Scientist: How does a small protein grip an exposed helix where oily and aromatic side chains sit among charged ones? That is the problem this transposase poses for a 94-residue minibinder.

The target sequence: MSKKYKTYTTEFKAEAIKLIEANQGNVSETARQLSISMQTLSNWNTKAKAGTLAGTKQYSPDLNALLEENKKLKQQLKIAEMEREFLKKAAAYFAKESQ

The starting binder: SNYQSPAAAARQKATYEEFVALSKKVIAEHKDLIANAPLSKEEKKLLKKLISINKKMIAVFEKNLNKPVSEDDLKELIKLVTEAAATLDEYMAQ

Computed backbone of the complex, before any changes:
Amino acid sequence: MSKKYKTYTTEFKAEAIKLIEANQGNVSETARQLSISMQTLSNWNTKAKAGTLAGTKQYSPDLNALLEENKKLKQQLKIAEMEREFLKKAAAYFAKESQ
Amino acid sequence: SNYQSPAAAARQKATYEEFVALSKKVIAEHKDLIANAPLSKEEKKLLKKLISINKKMIAVFEKNLNKPVSEDDLKELIKLVTEAAATLDEYMAQ
């Protein structure tokens, strides 16, 4: 059974990745040994290879800082887009009022 | 004479109430960014200017909820929207 709504520690995830290596890259067998879904472990393995899983050898603090900055910039853009749409609607309304 | 039909008055009031709500939301979102995001000095200055402009727009909308908007107040609203758009463009260019 997948435990996708259960939290796992950083240390457990890192050890799971090490076990994949010990099992010659066999994600399916490793998921079975740990009693977690293959989908959950595969997702962790993808993050580890990308350098975004804390506690692993490939973990990149610089990449994680960039991802957090990206999230912040997207939020700022969303707020700015909302404001621009409001101002555009207001300007159109005032143009009609001034006729 | 500045006659406004009851239907037109109701439409204006509803529209201005909507714009007040949107301006208040803009103010709240920009205050949240100033408090919680790592913004530069210039970014904070521009967001504070947007907050100020939106407060001025709210005051003019609220003044005119229950009467035809005056020509002078309409010109002020157009000026404020223009200034807000320019300020937002400057903020986004940071």

Colleague: It has to cover the nonpolar surface while leaving polar groups with partners or access to water. Here the binder's three helices lie along the target from about Q76 to S98. Every structure and outcome is a prediction, with no measured affinity behind it. Each design is built on the best so far, the incumbent, and compared with it.

Scientist: With Q12→R, V26→I and L50→F, does the binder become less sticky toward the target?

Colleague: Yes, it is predicted to be far less sticky. Binder V26 and L50 originally rest against target E83, while Q12 grazes target Y93 and E97. The variant has no reliable placement. Larger side chains may crowd E83, but no single mutation can be blamed.

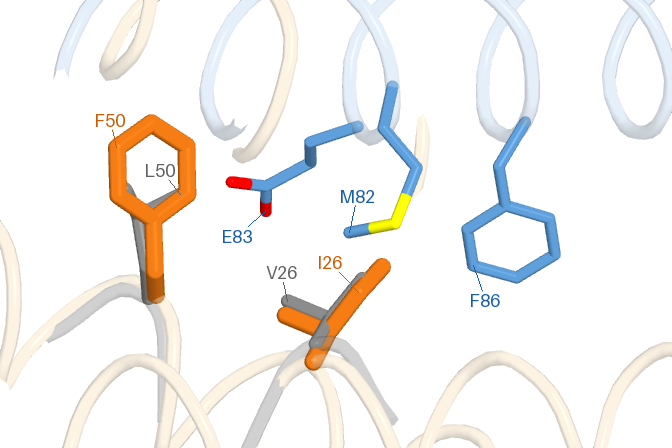
V26→I and L50→F are overlaid on the earlier pose near target M82, E83 and F86, with old side chains gray, new ones orange and target residues blue. The close-ups each come from a single predicted structure, whose polar contacts are dashed; the discussion ignores those that don't recur across predictions.

Scientist: Give me a call on L88→T: keep, cut, or indifferent?

Colleague: Cut; predicted binding worsens greatly. In the binder's third helix, L88 spans target A80, E83 and R84. Threonine reaches only E83, and the binder shifts, rearranging its first helix's contacts. A short, polar branch probably cannot fill the space leucine occupies.

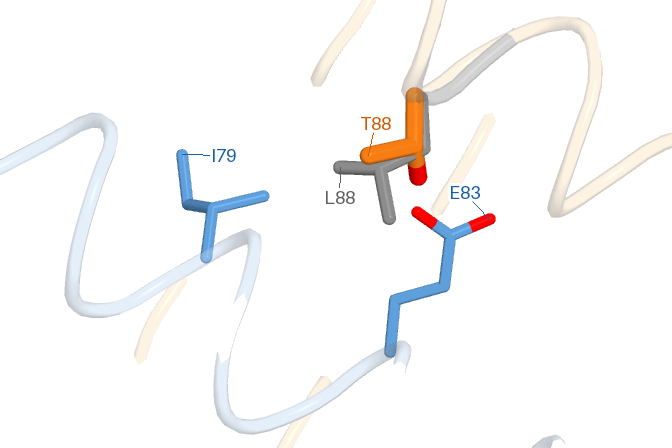
L88→T is shown near target I79 and E83, with the old binder overlaid on the new pose.

Scientist: What happens to affinity when M57→W is introduced?

Colleague: Computed affinity falls sharply. Methionine in the binder's second helix touches target F86. Tryptophan also reaches target L87, but binder N54 loses its hydrogen bond to target E83. The bulky ring may disturb that polar pairing.

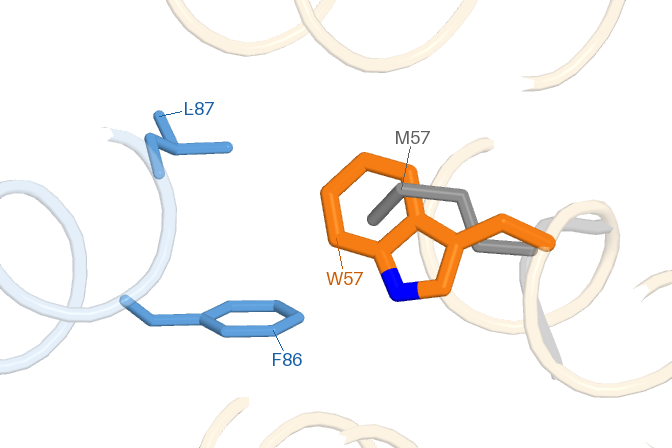
M57→W is shown beside target F86 and L87, with the old binder overlaid on the new pose.

Scientist: After L88→A, does the binder attach better than before?

Colleague: No, it is predicted to attach far less well, and no dependable pose emerges. Alanine lacks leucine's reach across target A80, E83 and R84. Since it adds no polarity, missing nonpolar bulk is a plausible problem shared with threonine.

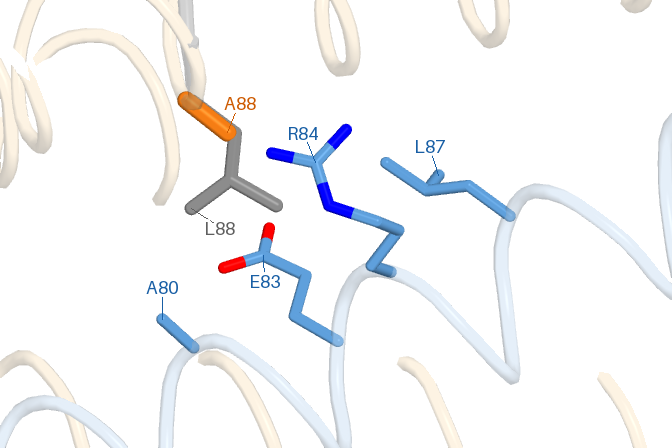
L88→A is overlaid on the earlier pose among target A80, E83, R84 and L87.

Scientist: I'm deciding whether to order the design with E18→L, K25→L and V69→L. Does it bind better or worse than the incumbent?

Colleague: Much worse, by prediction. Binder position 18 loses its salt bridge to target K89, position 25 still touches target M82, and loop position 69 trades a glancing contact with target E97 for one with F94. The lost charge pair may matter, but its effect is not isolated.

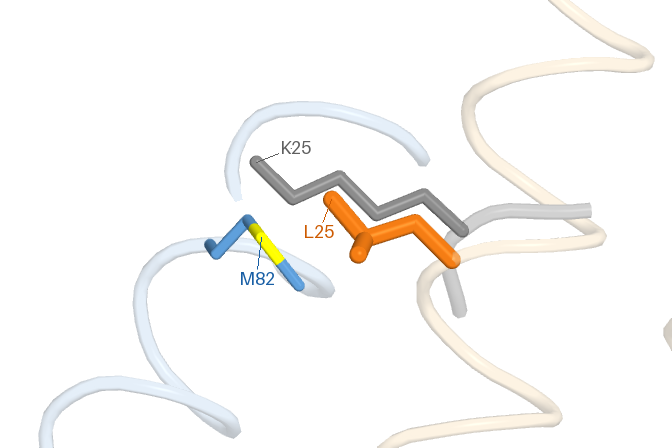
K25→L is shown beside target M82.

Scientist: What is the expected affinity change for H30→R, N54→F and L88→K?

Colleague: A large predicted decrease, with no trustworthy pose. Binder H30 and N54 both hydrogen-bond to target E83 in the incumbent, and L88 lies against it. Phenylalanine cannot supply that bond, and lysine puts charge in leucine's place, so several causes are possible.

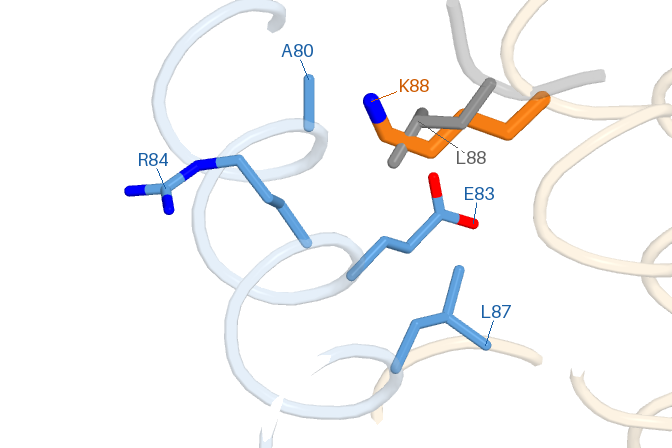
L88→K is shown with target A80, E83, R84 and L87.

Scientist: Does F61→V make the binder less sticky?

Colleague: Yes, far less sticky in the prediction. F61, in the binder's second helix, sits against target F94, which valine hardly reaches. The smaller side chain probably leaves a gap beside that ring.

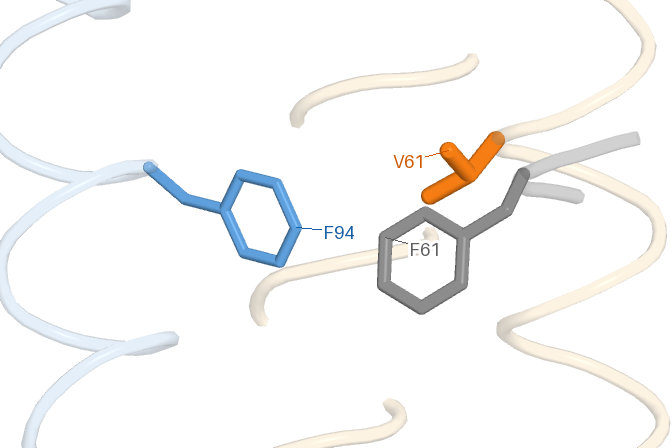
F61→V is shown beside target F94.

Scientist: Keep, cut, or indifferent on E29→G?

Colleague: Keep; modelled binding improves, and this becomes the incumbent. Glycine gives up most of glutamate's contact with target I79, but binder V26, L33 and A93 gain contacts with target M82, Q75 and Y8, respectively. Removing a charged side chain from beside isoleucine may let the first helix settle more comfortably.

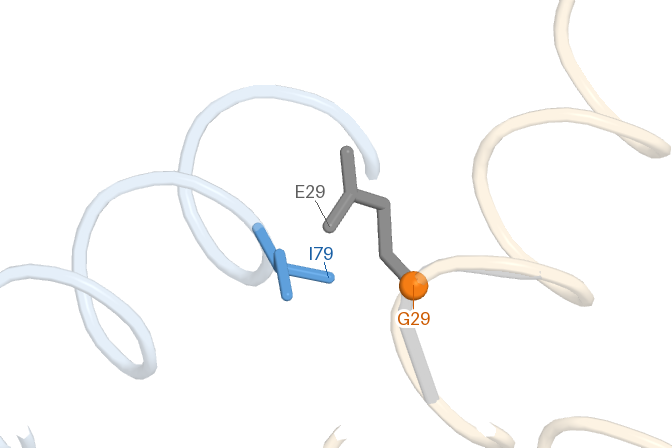
E29→G is shown near target I79, with the old binder overlaid on the new pose.

Scientist: What happens to affinity with F19→H, L88→R and D89→E?

Colleague: Predicted affinity falls steeply, and the placement becomes uncertain. In the incumbent, binder F19 lies among target F86, K89, A90 and Y93, while binder D89 pairs with target R84. Arginine at binder position 88 could repel R84, though the accompanying mutations prevent a firm assignment.

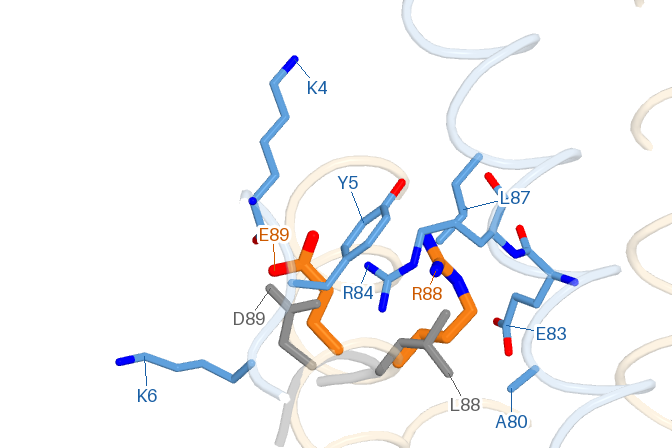
L88→R and D89→E are overlaid on the earlier pose with target K4, Y5, K6, A80, E83, R84 and L87.

Scientist: Does the binder attach better after V26→I alone?

Colleague: No, it is expected to attach about as before, so valine stays. Isoleucine retains target M82 and E83 and adds F86, without benefit. This hints that the earlier loss involves Q12→R or L50→F, although the background now includes G29.

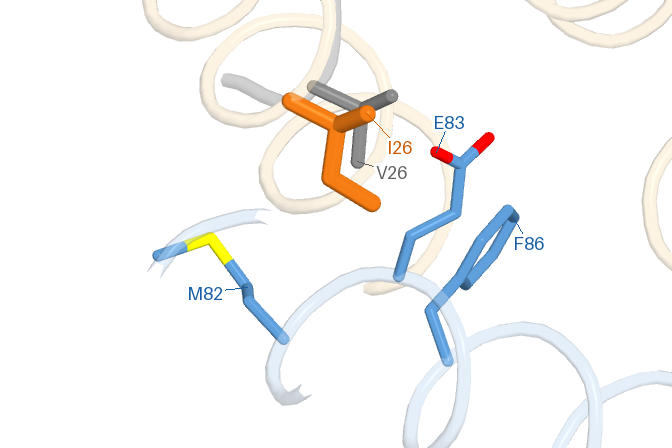
V26→I is shown with target M82, E83 and F86.

Scientist: Suppose I order L77→A. Is it better or worse than the incumbent?

Colleague: Neither; predicted binding is about the same, and leucine stays. Both residues touch target F94 from the binder's third helix, so leucine's extra length appears dispensable here.

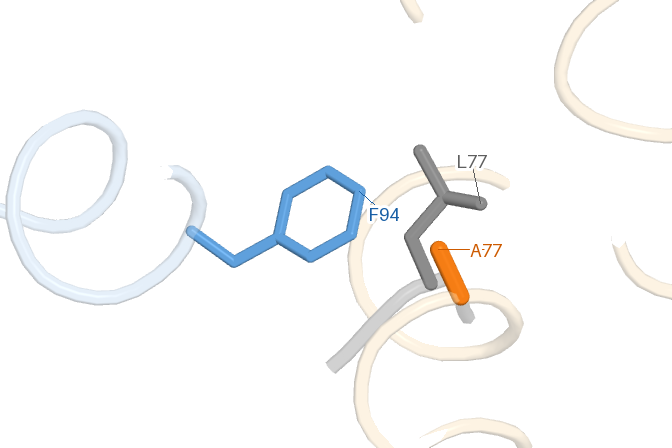
L77→A is shown beside target F94.

Scientist: What affinity change is expected for F19→L?

Colleague: A predicted decrease. Leucine in the first helix still meets target F86, K89 and A90 but loses Y93, and binder Y16 loses its hydrogen bond to target E97. The broad aromatic ring seems better suited to bridging successive turns of the target helix.

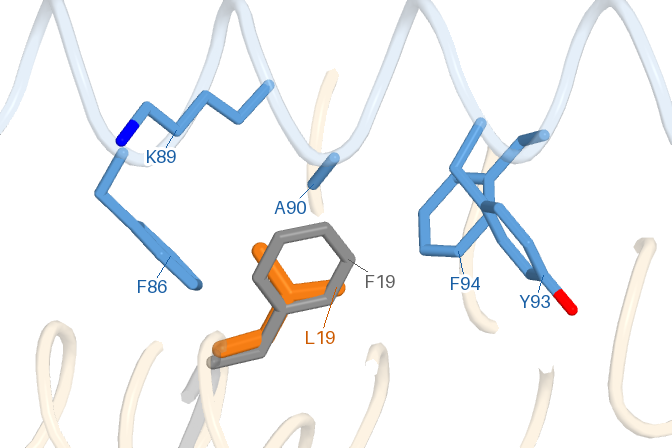
F19→L is shown among target F86, K89, A90, Y93 and F94.

Scientist: With I78→M, does the binder become less sticky?

Colleague: No, about equally sticky as modelled, so isoleucine remains. Either side chain rests on target F94, suggesting that this third-helix position accepts different nonpolar shapes.

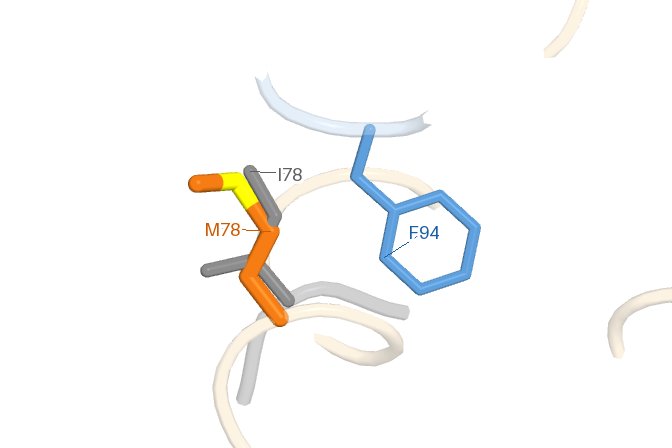
I78→M is shown beside target F94.

Scientist: Give me a call on L22→I, L33→A and F61→L together.

Colleague: Keep; predicted binding improves, and all three join G29 in the incumbent. Binder I22 still meets target F86, A33 retains target Q76 while releasing Q75 and I79, and L61 holds target F94, which valine scarcely reaches. Elsewhere, binder F19 gains target F94, and binder P38 moves from target K72 to E69 and L73. The fit may improve overall, but no mutation earns individual credit.

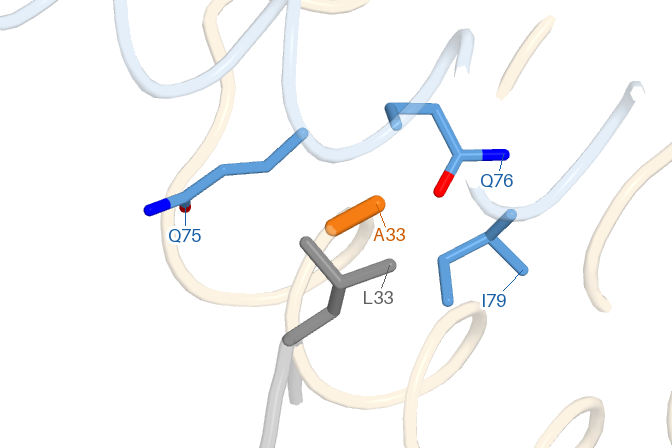
L33→A is shown with target Q75, Q76 and I79.

Scientist: What happens to affinity when I22→W, H30→N and Y91→H are introduced?

Colleague: Computed affinity falls. Tryptophan extends from target F86 to M82 and E85. However, binder N30 bonds only to target E83, where histidine also bonds to Q76, and binder H91 keeps tyrosine's hydrogen bond to Q76 without its packing. A looser hold on that glutamine may outweigh the added contact.

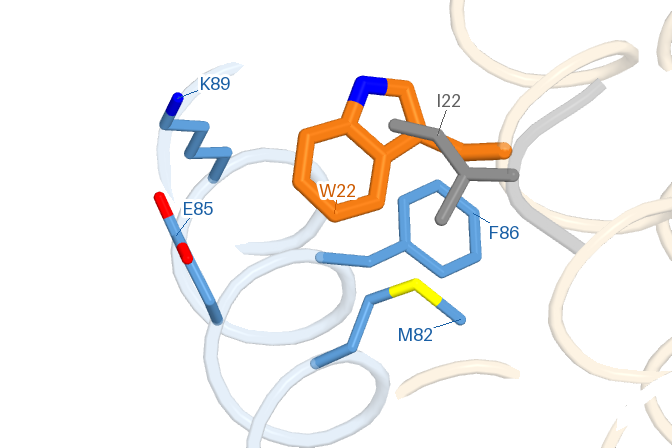
I22→W is shown with target M82, E85, F86 and K89.

Scientist: After I78→V, does the binder attach better?

Colleague: No, predicted attachment is about as before, and the incumbent stands. Valine only brushes target F94, so isoleucine's closer contact apparently contributes little.

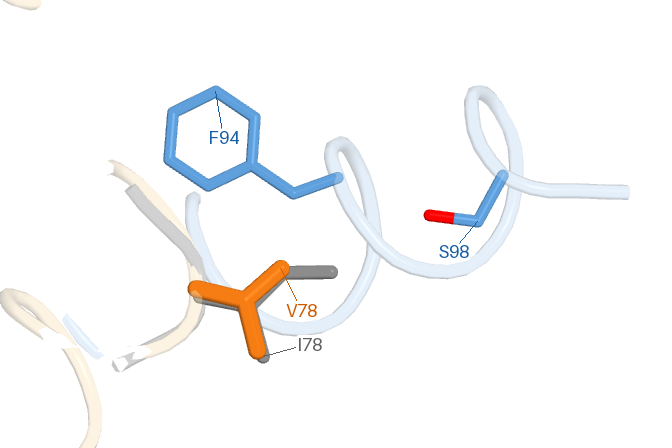
I78→V is shown near target F94 and S98.

Scientist: I'm considering ordering G29→F, N36→E and I78→D. Better or worse than the incumbent?

Colleague: Far worse; predicted binding drops. Phenylalanine gains contact with target I79, but glutamate and aspartate make only marginal contact with target K72 and F94, respectively. Since valine is tolerated at binder position 78, charge there is a likelier problem than lost contact, though restored bulk at 29 could also hurt.

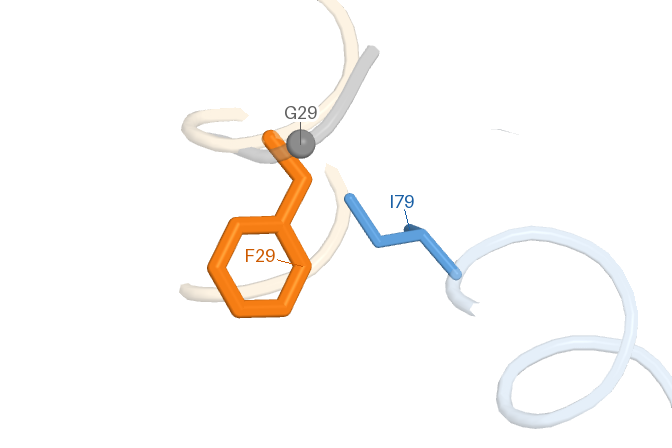
G29→F is shown beside target I79.

Scientist: What is the expected affinity change for V26→L?

Colleague: None to speak of is predicted, so valine stays. Leucine reaches target M82 and F86 as well as E83, while other contacts disappear, including binder Y91's hydrogen bond to target Q76. Gains and losses may cancel.

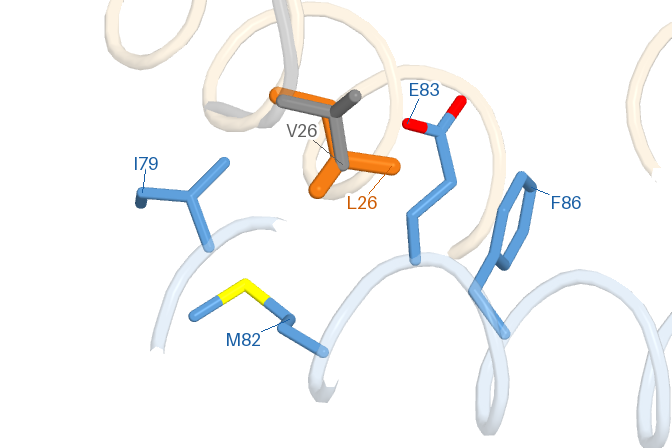
V26→L is shown with target I79, M82, E83 and F86.

Scientist: Does L50→P leave the binder less sticky?

Colleague: Yes, less sticky by prediction. Leucine lies against target E83, which proline just skims. Proline also lacks a backbone hydrogen-bond donor and may distort the binder's second helix.

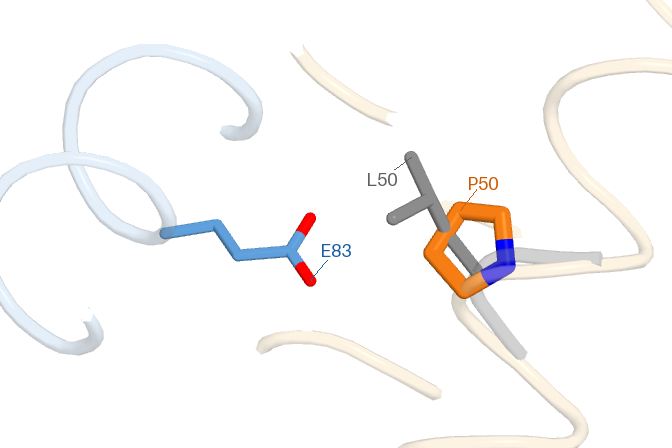
L50→P is shown beside target E83.

Scientist: Which design comes out best overall?

Colleague: The one carrying L22→I, E29→G, L33→A and F61→L. It is predicted to bind far better than the start, with a confidently modelled interface.

Its sequence: SNYQSPAAAARQKATYEEFVAISKKVIAGHKDAIANAPLSKEEKKLLKKLISINKKMIAVLEKNLNKPVSEDDLKELIKLVTEAAATLDEYMAQ

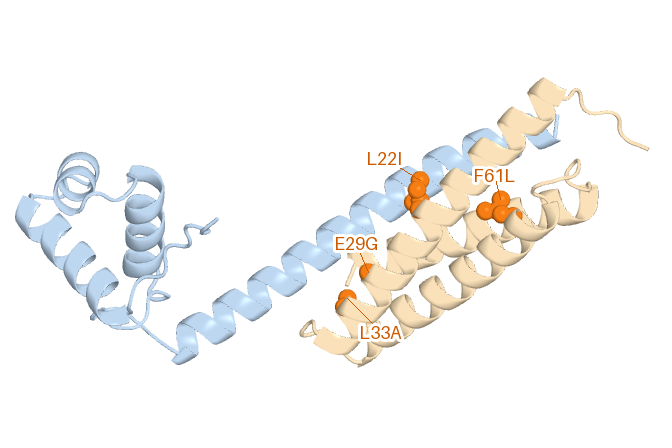
The final complex shows the target in pale blue and the binder in pale orange, with side chains that differ from the start as orange spheres.

Scientist: So what does this target want from a binder?

Colleague: The predictions favor nonpolar side chains of suitable size along its helix. The clearest cases are binder leucine 88 against target A80, E83 and R84, and binder phenylalanine 19 spanning target F86 to F94. Binder position 61 needs enough reach to meet F94, as leucine or phenylalanine has, and methionine suits 57 better than tryptophan. Positions 26, 77 and 78 tolerate the nonpolar alternatives tried alone.

The favored designs also keep polar partners: binder H30 and N54 for target E83, binder H30 and Y91 for target Q76, and binder E18 and D89 for target K89 and R84, respectively. Those positions change only in combinations, so their separate worth is uncertain. Small residues fit binder positions 29 and 33, with direct support for glycine at 29.

The predictions argue against shrinking binder position 88 or placing proline at 50 and, less certainly, against charge at 78 or 88. A larger side chain that touches more of the target is no assurance of better predicted binding.